Designing a minibinder against a DUF3221 domain-containing protein from Bacillaceae

Target sequence: MKRIITFSTIFCFSLILSSCNKEPLITEEYSIMQVYIEGQIVLETENKENIGEVIKKINTESRETTHEMSLPDPIGKIVFKNNKQNLTAYLYGSGNVTVDVYIVDTGFEF

Starting binder: SAEERASLAFAQDSVESVESNIRRGSPPRIVLFRIRFALSILKNDPNPAIAEPVAELNRLRAEYEAKVAAQ

Co-folded model of the target and the binder:
């Protein structure tokens, strides 16, 4: 019994440590990125390096779920587009970004 | 490395994008948003090659912060 519990505990710790290599939130490749602030477009690009740097930031920075959070109104958004779909990441004055059910502390400034 | 080339390309392209916005007559607040967004992405990037474009973005930021404050 004790050995089984210890194995499960080690396995759980390994899973926690493995989550230091976070799964990316944004997994598709996108060909167009648009950034809106206060309803006004401030950036539109088809440059894959520019899009990739923004996605890398969102995928690598600290995140948590938005479950039960009271969020202010976003100040803007990033829209990623490809032939299949659009993905919207909402922007906040704090530098936080929401994607799906996650809030990410990207440190973006505007 | 590929990461260093990508961050340099982003930094250089960001300067060009800001300059293009200025040439088009974008409102100073919009120019400033573009500058700040680029700098926030490049924050803490260890690539030494981005120093020159980052310095230019910082110079432009100071200029445009003054312009926006005067509005």
């Amino acid at each position: 019994m004790k050995r089984i519990i210890t194995f499960s505990t080690i396995f759980c710790f390994s899973l926690i440590l493995s989550s230091c290599n976070k799964e990316p939130l944004i997994t598709e490749e996108y060909s167009i990125m648009q950034v809106y602030i206060e309803g006004q477009i401030v950036l539109e690009t088809e440059n894959k390096e520019n899009i990739g740097e923004v996605i890398k930031k969102i995928n690598t920075e600290s995140r948590e779920t938005t479950h039960e959070m009271s969020l202010p109104d976003p100040i803007g958004k990033i829209v990623f587009k490809n032939n299949k779909q659009n993905l919207t990441a909402y922007l906040y004055g704090s530098g936080n970004v929401t994607v799906d059910v996650y809030i990410v502390d990207t440190g973006f400034e505007f | 490395s590929a990461e260093e080339r990508a961050s340099l390309a982003f930094a250089q392209d960001s300067v060009e994008s800001v300059e293009s916005n200025i040439r088009r007559g974008s409102p100073p607040r919009i120019v400033l948003f573009r500058i700040r967004f680029a700098l926030s992405i490049l924050k803490n990037d260890p690539n030494p090659a981005i120093a020159e474009p980052v310095a230019e973005l910082n110079r432009l930021r100071a200029e445009y912060e003054a312009k926006v404050a005067a509005q």

All structures and binding outcomes here come from a model, and none is an experimental measurement.

Trial 1. The starting binder is the first template. What happens with S26L in its loop and R34L in its second helix?

Prediction: Binding is stronger, and this variant becomes the template. S26 had no lasting contact, whereas L26 rests against target Q40. R34 lay on target L43, and L34 covers V42 as well. Leucine plausibly suits these nonpolar strand residues better than charged arginine, though either change could supply the gain.

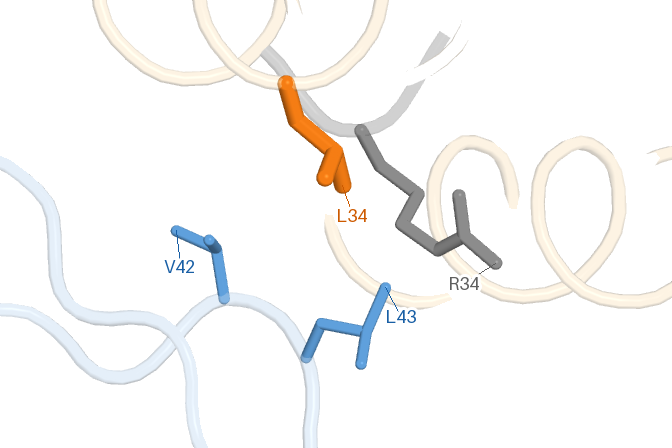
R34L beside target V42 and L43, with the old side chain gray, the new one orange and target residues blue. These views use one predicted model apiece and draw its polar contacts as dashes; the text counts only contacts that most of the models share.

Trial 2. How does the template respond to S17I in the first helix and I41E in the second?

Prediction: It ranks far worse and binds in a different pose. S17 only grazed target V42 and L43, while I17 sits against V42. Binder I41 nestled among target E53, V54, K57 and F108, but E41 hydrogen-bonds to T45 and N50 instead. A carboxylate is probably a poor substitute against valine and phenylalanine.

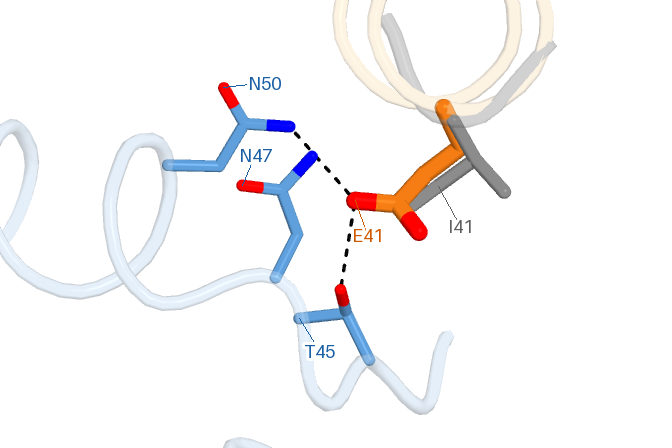
I41E with target T45, N47 and N50, the old binder overlaid on the new pose.

Trial 3. What follows from R36H, S40A and I41F, all in the second helix?

Prediction: Binding is much weaker. H36 stays against target E109 and F110, as arginine did. A40 still meets target F108, but without serine's hydroxyl it loses the hydrogen bond to the E109 backbone. F41 keeps target V54 and K57 while giving up E53 and F108. Both losses may contribute.

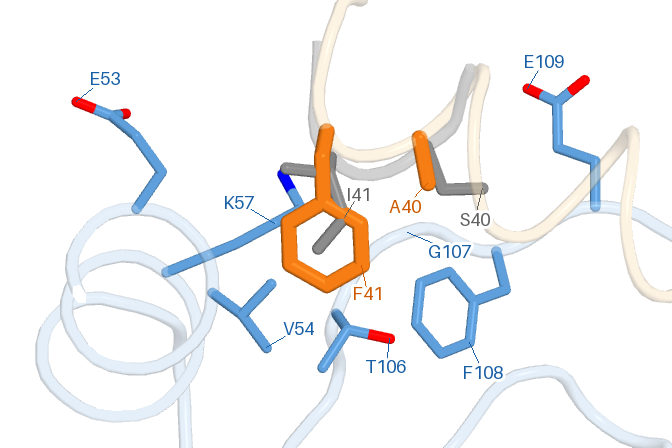
I41F and S40A near target E53, V54, K57, F108 and E109.

Trial 4. What is the effect of F10W in the first helix with R29A in the second?

Prediction: The ranking is about the same, so the template stays. Like F10, W10 contacts target N50 and V54, and its larger ring reaches M33 and L43 while leaving E53. A29 gives up arginine's salt bridge to target E38. Either both changes are tolerated or a gain offsets a loss.

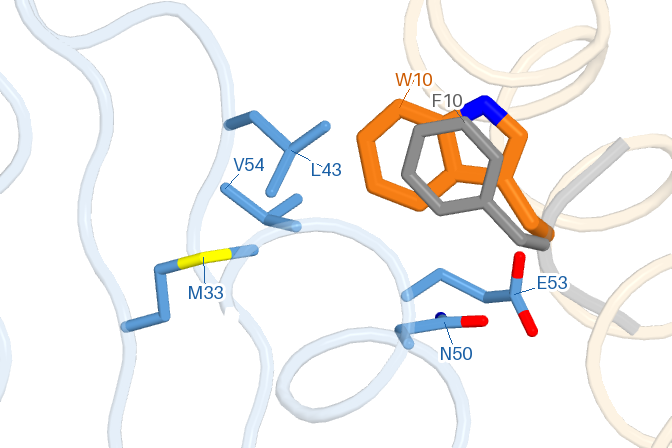
F10W among target M33, L43, N50, E53 and V54.

Trial 5. How do F10T, S17K and I41A fare together?

Prediction: The variant ranks far worse, and the model cannot place it reliably. In the template, F10 and I41 both lean on the target helix at E53 and V54. Shrinking both probably removes too much nonpolar surface, and K17 may add a charge beside target V42 and L43.

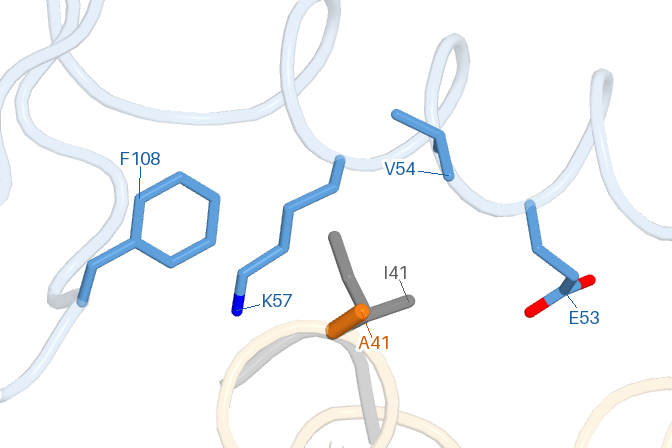
I41A with target E53, V54, K57 and F108, the variant overlaid on the template's pose.

Trial 6. What do L34K and F37P do in the middle of the second helix?

Prediction: Binding is far weaker, with no dependable pose. L34 covered target V42 and L43, and F37 lay among V35, V54, I78 and F108. Lysine would bring charge to this hydrophobic surface. Proline, which lacks a backbone NH, would probably distort the helix as well.

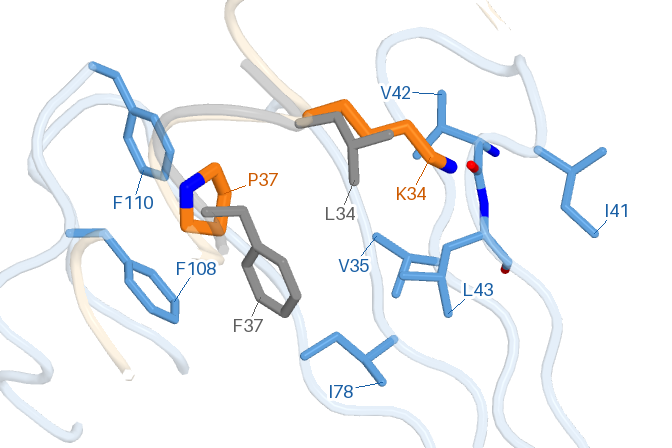
F37P and L34K near target V35, V42, L43, I78 and F108, the variant overlaid on the template's pose.

Trial 7. What comes of E3D near the binder's N-terminus and L26F in its loop?

Prediction: The variant ranks worse. D3, like E3, only brushes the target helix. F26 lies on target Q40 as leucine did, but binder I30 loses touch with Q40. The ring may crowd its neighbor, though these small differences leave the cause unclear.

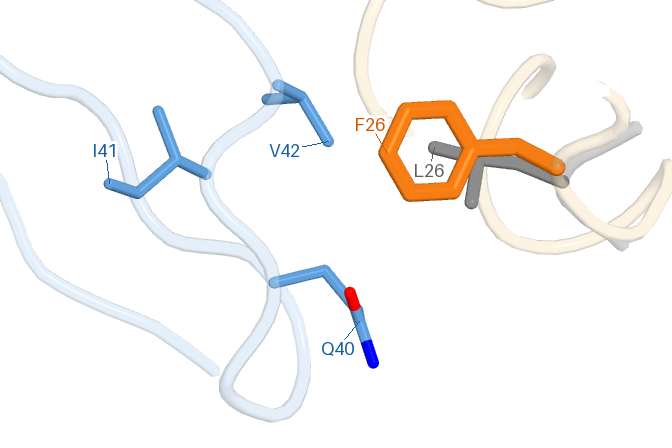
L26F beside target Q40, I41 and V42.

Trial 8. How does the binder do with R29M, R36K and, in the loop after the second helix, K43Q?

Prediction: It binds far worse. K36 keeps arginine's contacts with target E109 and F110. Neutral M29 and Q43, however, forfeit salt bridges to target E38 and E109. Losing the E38 bridge was tolerated in trial 4, so the E109 bridge, or the combined loss, is the likelier cause.

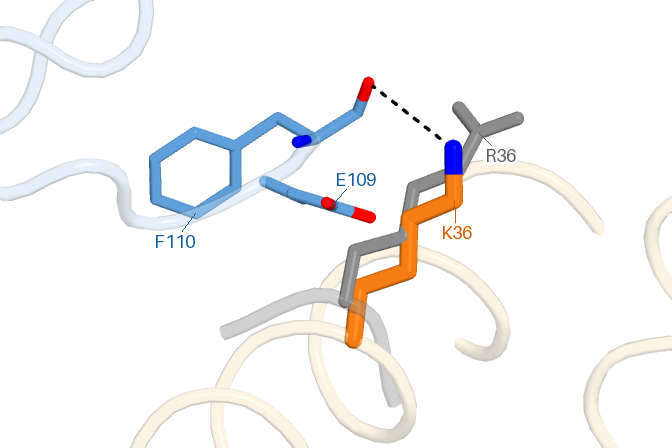
R36K next to target E109 and F110.

Trial 9. What results from F37M in the second helix and L60M in the third?

Prediction: Binding is much stronger, and both changes enter the template. M37 retains phenylalanine's contacts with target V35, V54 and F108, though not I78. Binder F33 now reaches target F108 and E109, and R29 reaches F110. Flexible methionine may let the helix settle more comfortably. Position 60 makes no lasting target contact with either side chain, but an indirect effect is possible.

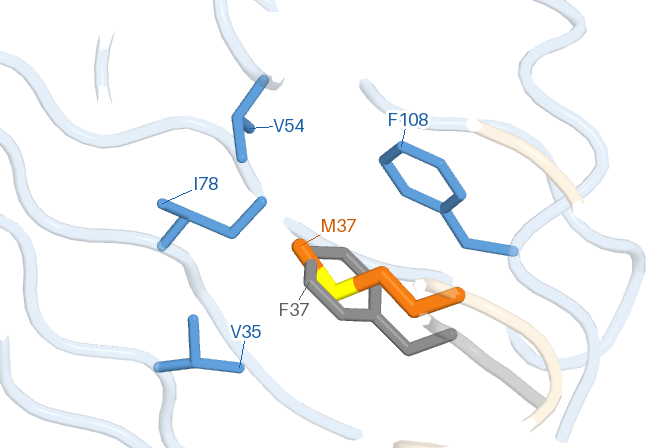
F37M among target V35, V54, I78 and F108.

Trial 10. What happens when N21F, in the first helix, accompanies R29M?

Prediction: The variant ranks far worse and has no trustworthy pose. N21 hydrogen-bonded to the backbone of target V42, while R29 paired with E38 and touched F110. Neither new side chain can supply those polar interactions, which may help fix the binder's position.

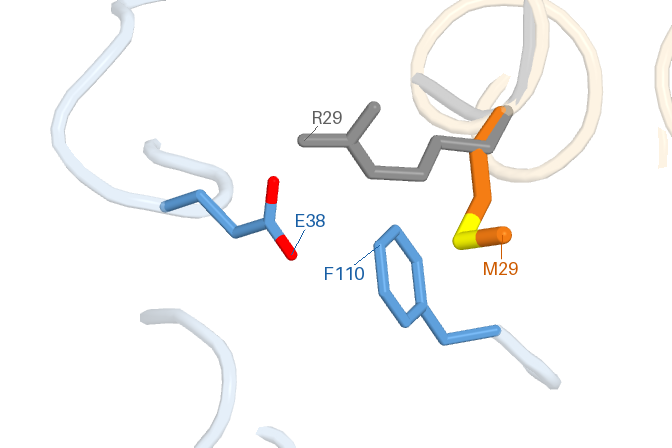
R29M with target E38 and F110, the variant overlaid on the template's pose.

Trial 11. How do F10I, F33I and S40Q affect the template?

Prediction: Binding is much weaker. I10 keeps target N50 and E53 and adds E49. Q40 retains serine's hydrogen bond to the target T106 backbone. The clearest loss is in the second helix, where F33 spanned target I37, L91, F108, E109 and F110, but I33 meets only I37 and F110. Isoleucine may cover less without offering anything in return.

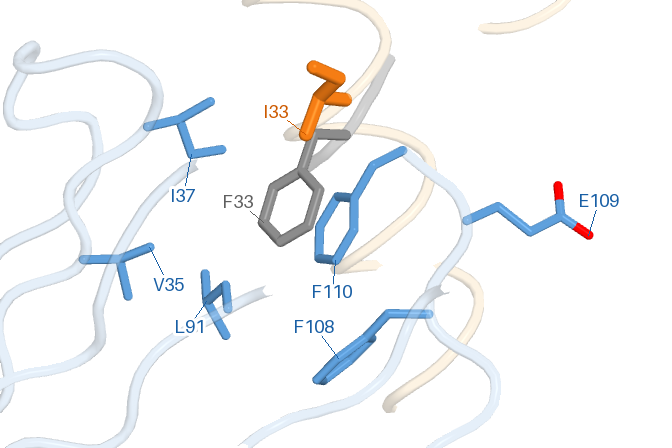
F33I near target I37, L91, F108, E109 and F110.

Trial 12. What is the outcome of N21A with M37F?

Prediction: The variant ranks worse. A21 loses the hydrogen bond to target V42, and binder R24 loses its bond to the backbone of target I41. Compared with methionine, F37 trades target V35 for L43 and I78, while binder F33 leaves F108. This fits a preference for methionine, though the lost hydrogen bonds could also explain it.

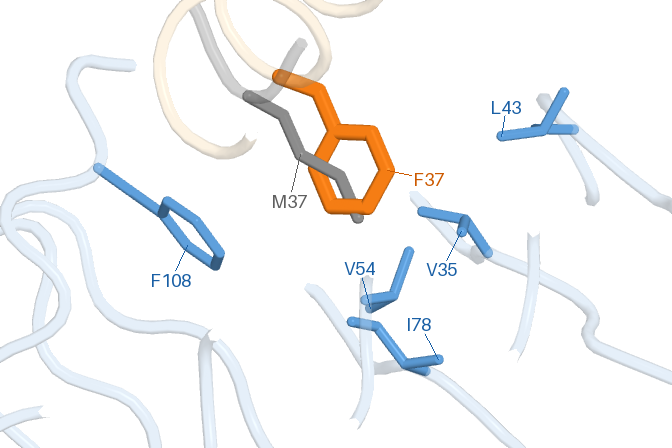
M37F among target V35, L43, V54, I78 and F108.

Trial 13. What do I30M and R36A bring to the second helix?

Prediction: They make binding far weaker, and the pose shifts. I30 rested on target I37, whereas M30 meets I75. R36 lay along target E109, but A36 merely grazes F108. Binder F10 also comes away from target N50 and E53, suggesting that the changed side chains helped position the whole binder.

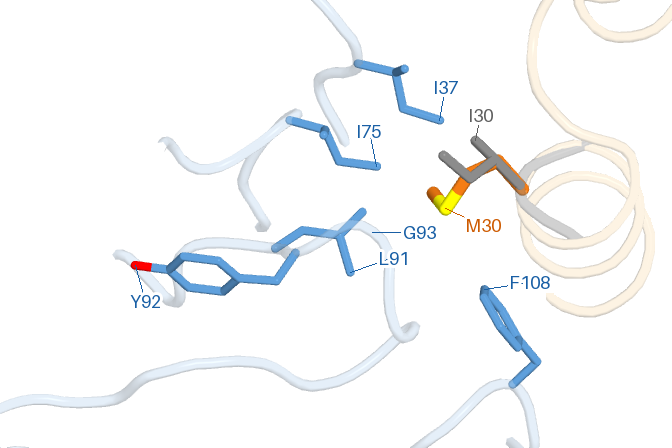
I30M with target I37, I75, L91 and F108, the old binder overlaid on the new pose.

Trial 14. How does the combination of R24M, F33Y and I41F rank?

Prediction: Far worse. M24 cannot make arginine's hydrogen bond to the backbone of target I41. Y33 keeps target I37 and F110 but loses L91, F108 and E109, perhaps because its hydroxyl fits poorly. Binder F41 touches the same residues as isoleucine did, so contacts reveal no penalty there.

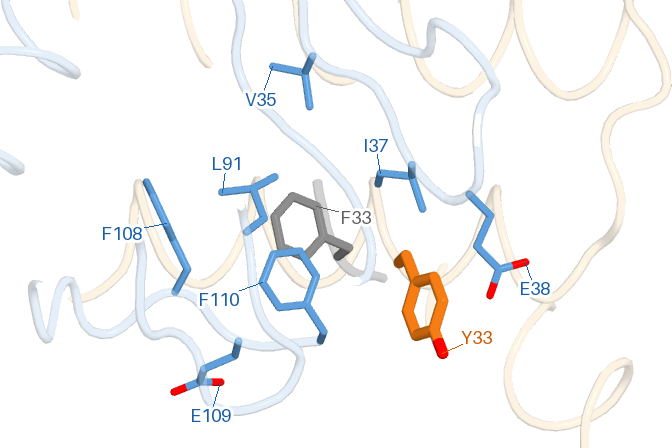
F33Y near target I37, E38, L91, F108 and F110.

Trial 15. What happens with D13L, F33K and Y64F, one in each helix?

Prediction: The variant binds better and becomes the template. D13 hydrogen-bonded to target N50, while L13 lies against L43, T45 and N50, extending the nonpolar contact. Like I33 and Y33, K33 keeps only target I37 and F110 from phenylalanine's contacts, but it adds a salt bridge to E38. Lysine's long chain and charged tip may suit this mixed site. Position 64 remains without lasting target contact, and no single change can be credited.

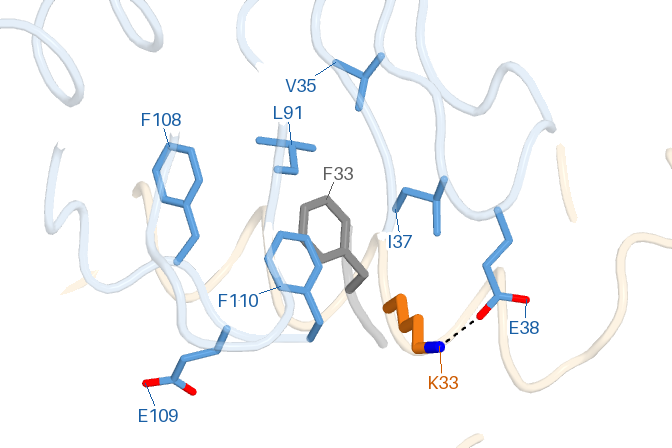
F33K near target I37, E38, L91, F108 and F110.

Trial 16. What does N21F do when paired with R29K?

Prediction: Binding is much weaker. F21 still touches target V42 but lacks asparagine's backbone hydrogen bond. K29 keeps the positive charge yet loses the salt bridge to target E38. Binder S17 and L34 also lose target L43, so the bulky ring may be lifting the binder off this strand.

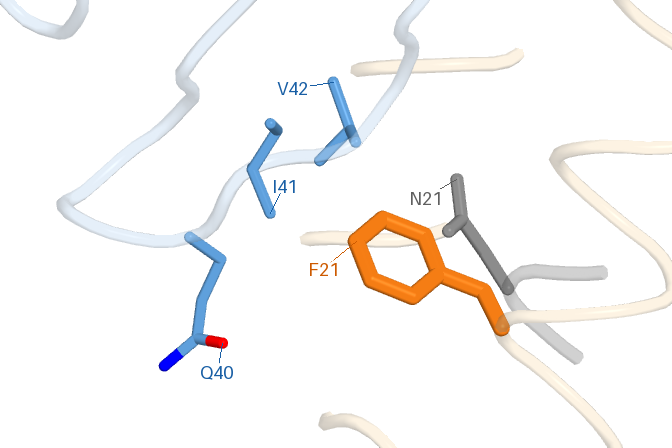
N21F beside target Q40, I41 and V42.

Trial 17. What follows from S17V, K33A and S40F?

Prediction: The variant ranks far worse. V17 touches target L43 as serine did. A33 keeps target I37 but loses F110 and the E38 salt bridge. F40 reaches target V97 and T106 at the expense of the hydrogen bond to E109. Binder L13 and L34 both leave target L43, suggesting a disturbance across the interface.

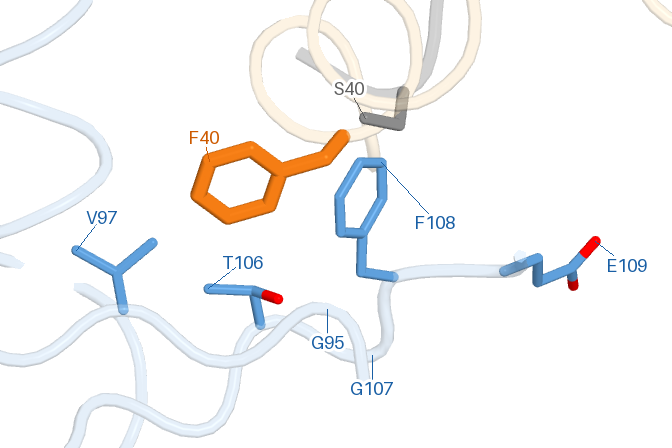
S40F near target V97, T106, F108 and E109.

The best design overall comes from trial 15 and carries D13L, S26L, F33K, R34L, F37M, L60M and Y64F. It is predicted to bind far better than the start, with a confidently modelled interface.

Final binder: SAEERASLAFAQLSVESVESNIRRGLPPRIVLKLIRMALSILKNDPNPAIAEPVAELNRMRAEFEAKVAAQ

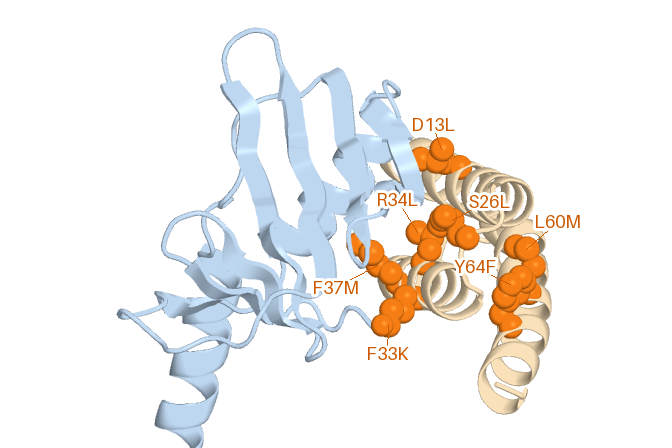
The final complex, with the target pale blue, the binder pale orange and side chains that differ from the start as orange spheres.

What does this target want from a binder? Because changes always came in groups, each preference is an inference. The predictions favor a nonpolar center: methionine at binder position 37 against target V35, I78, L91, F108 and F110, leucines at 13 and 34 over target L43, and isoleucines at 30 and 41 against target I37 and F108, respectively. They also favor an aromatic residue at 10 against the target helix and leucine at 26 beside target Q40.

Around that center, the predictions favor polar side chains that meet the target's backbone: binder N21 with target V42, R24 with I41, R36 with F110 and a small S40 with E109. Positive charges suit the acidic loops, with binder K33 and R29 at target E38 and binder K43 at target E109, although the R29 bridge could be spared in one trial.

The predictions argue against charge at binder positions 34 and 41, proline at 37, shrinking 10 and 41 together, and bulky rings at 21, 40 or 41. Every variant that replaced serine at 17 or 40 also ranked far worse, so the predictions favor keeping both.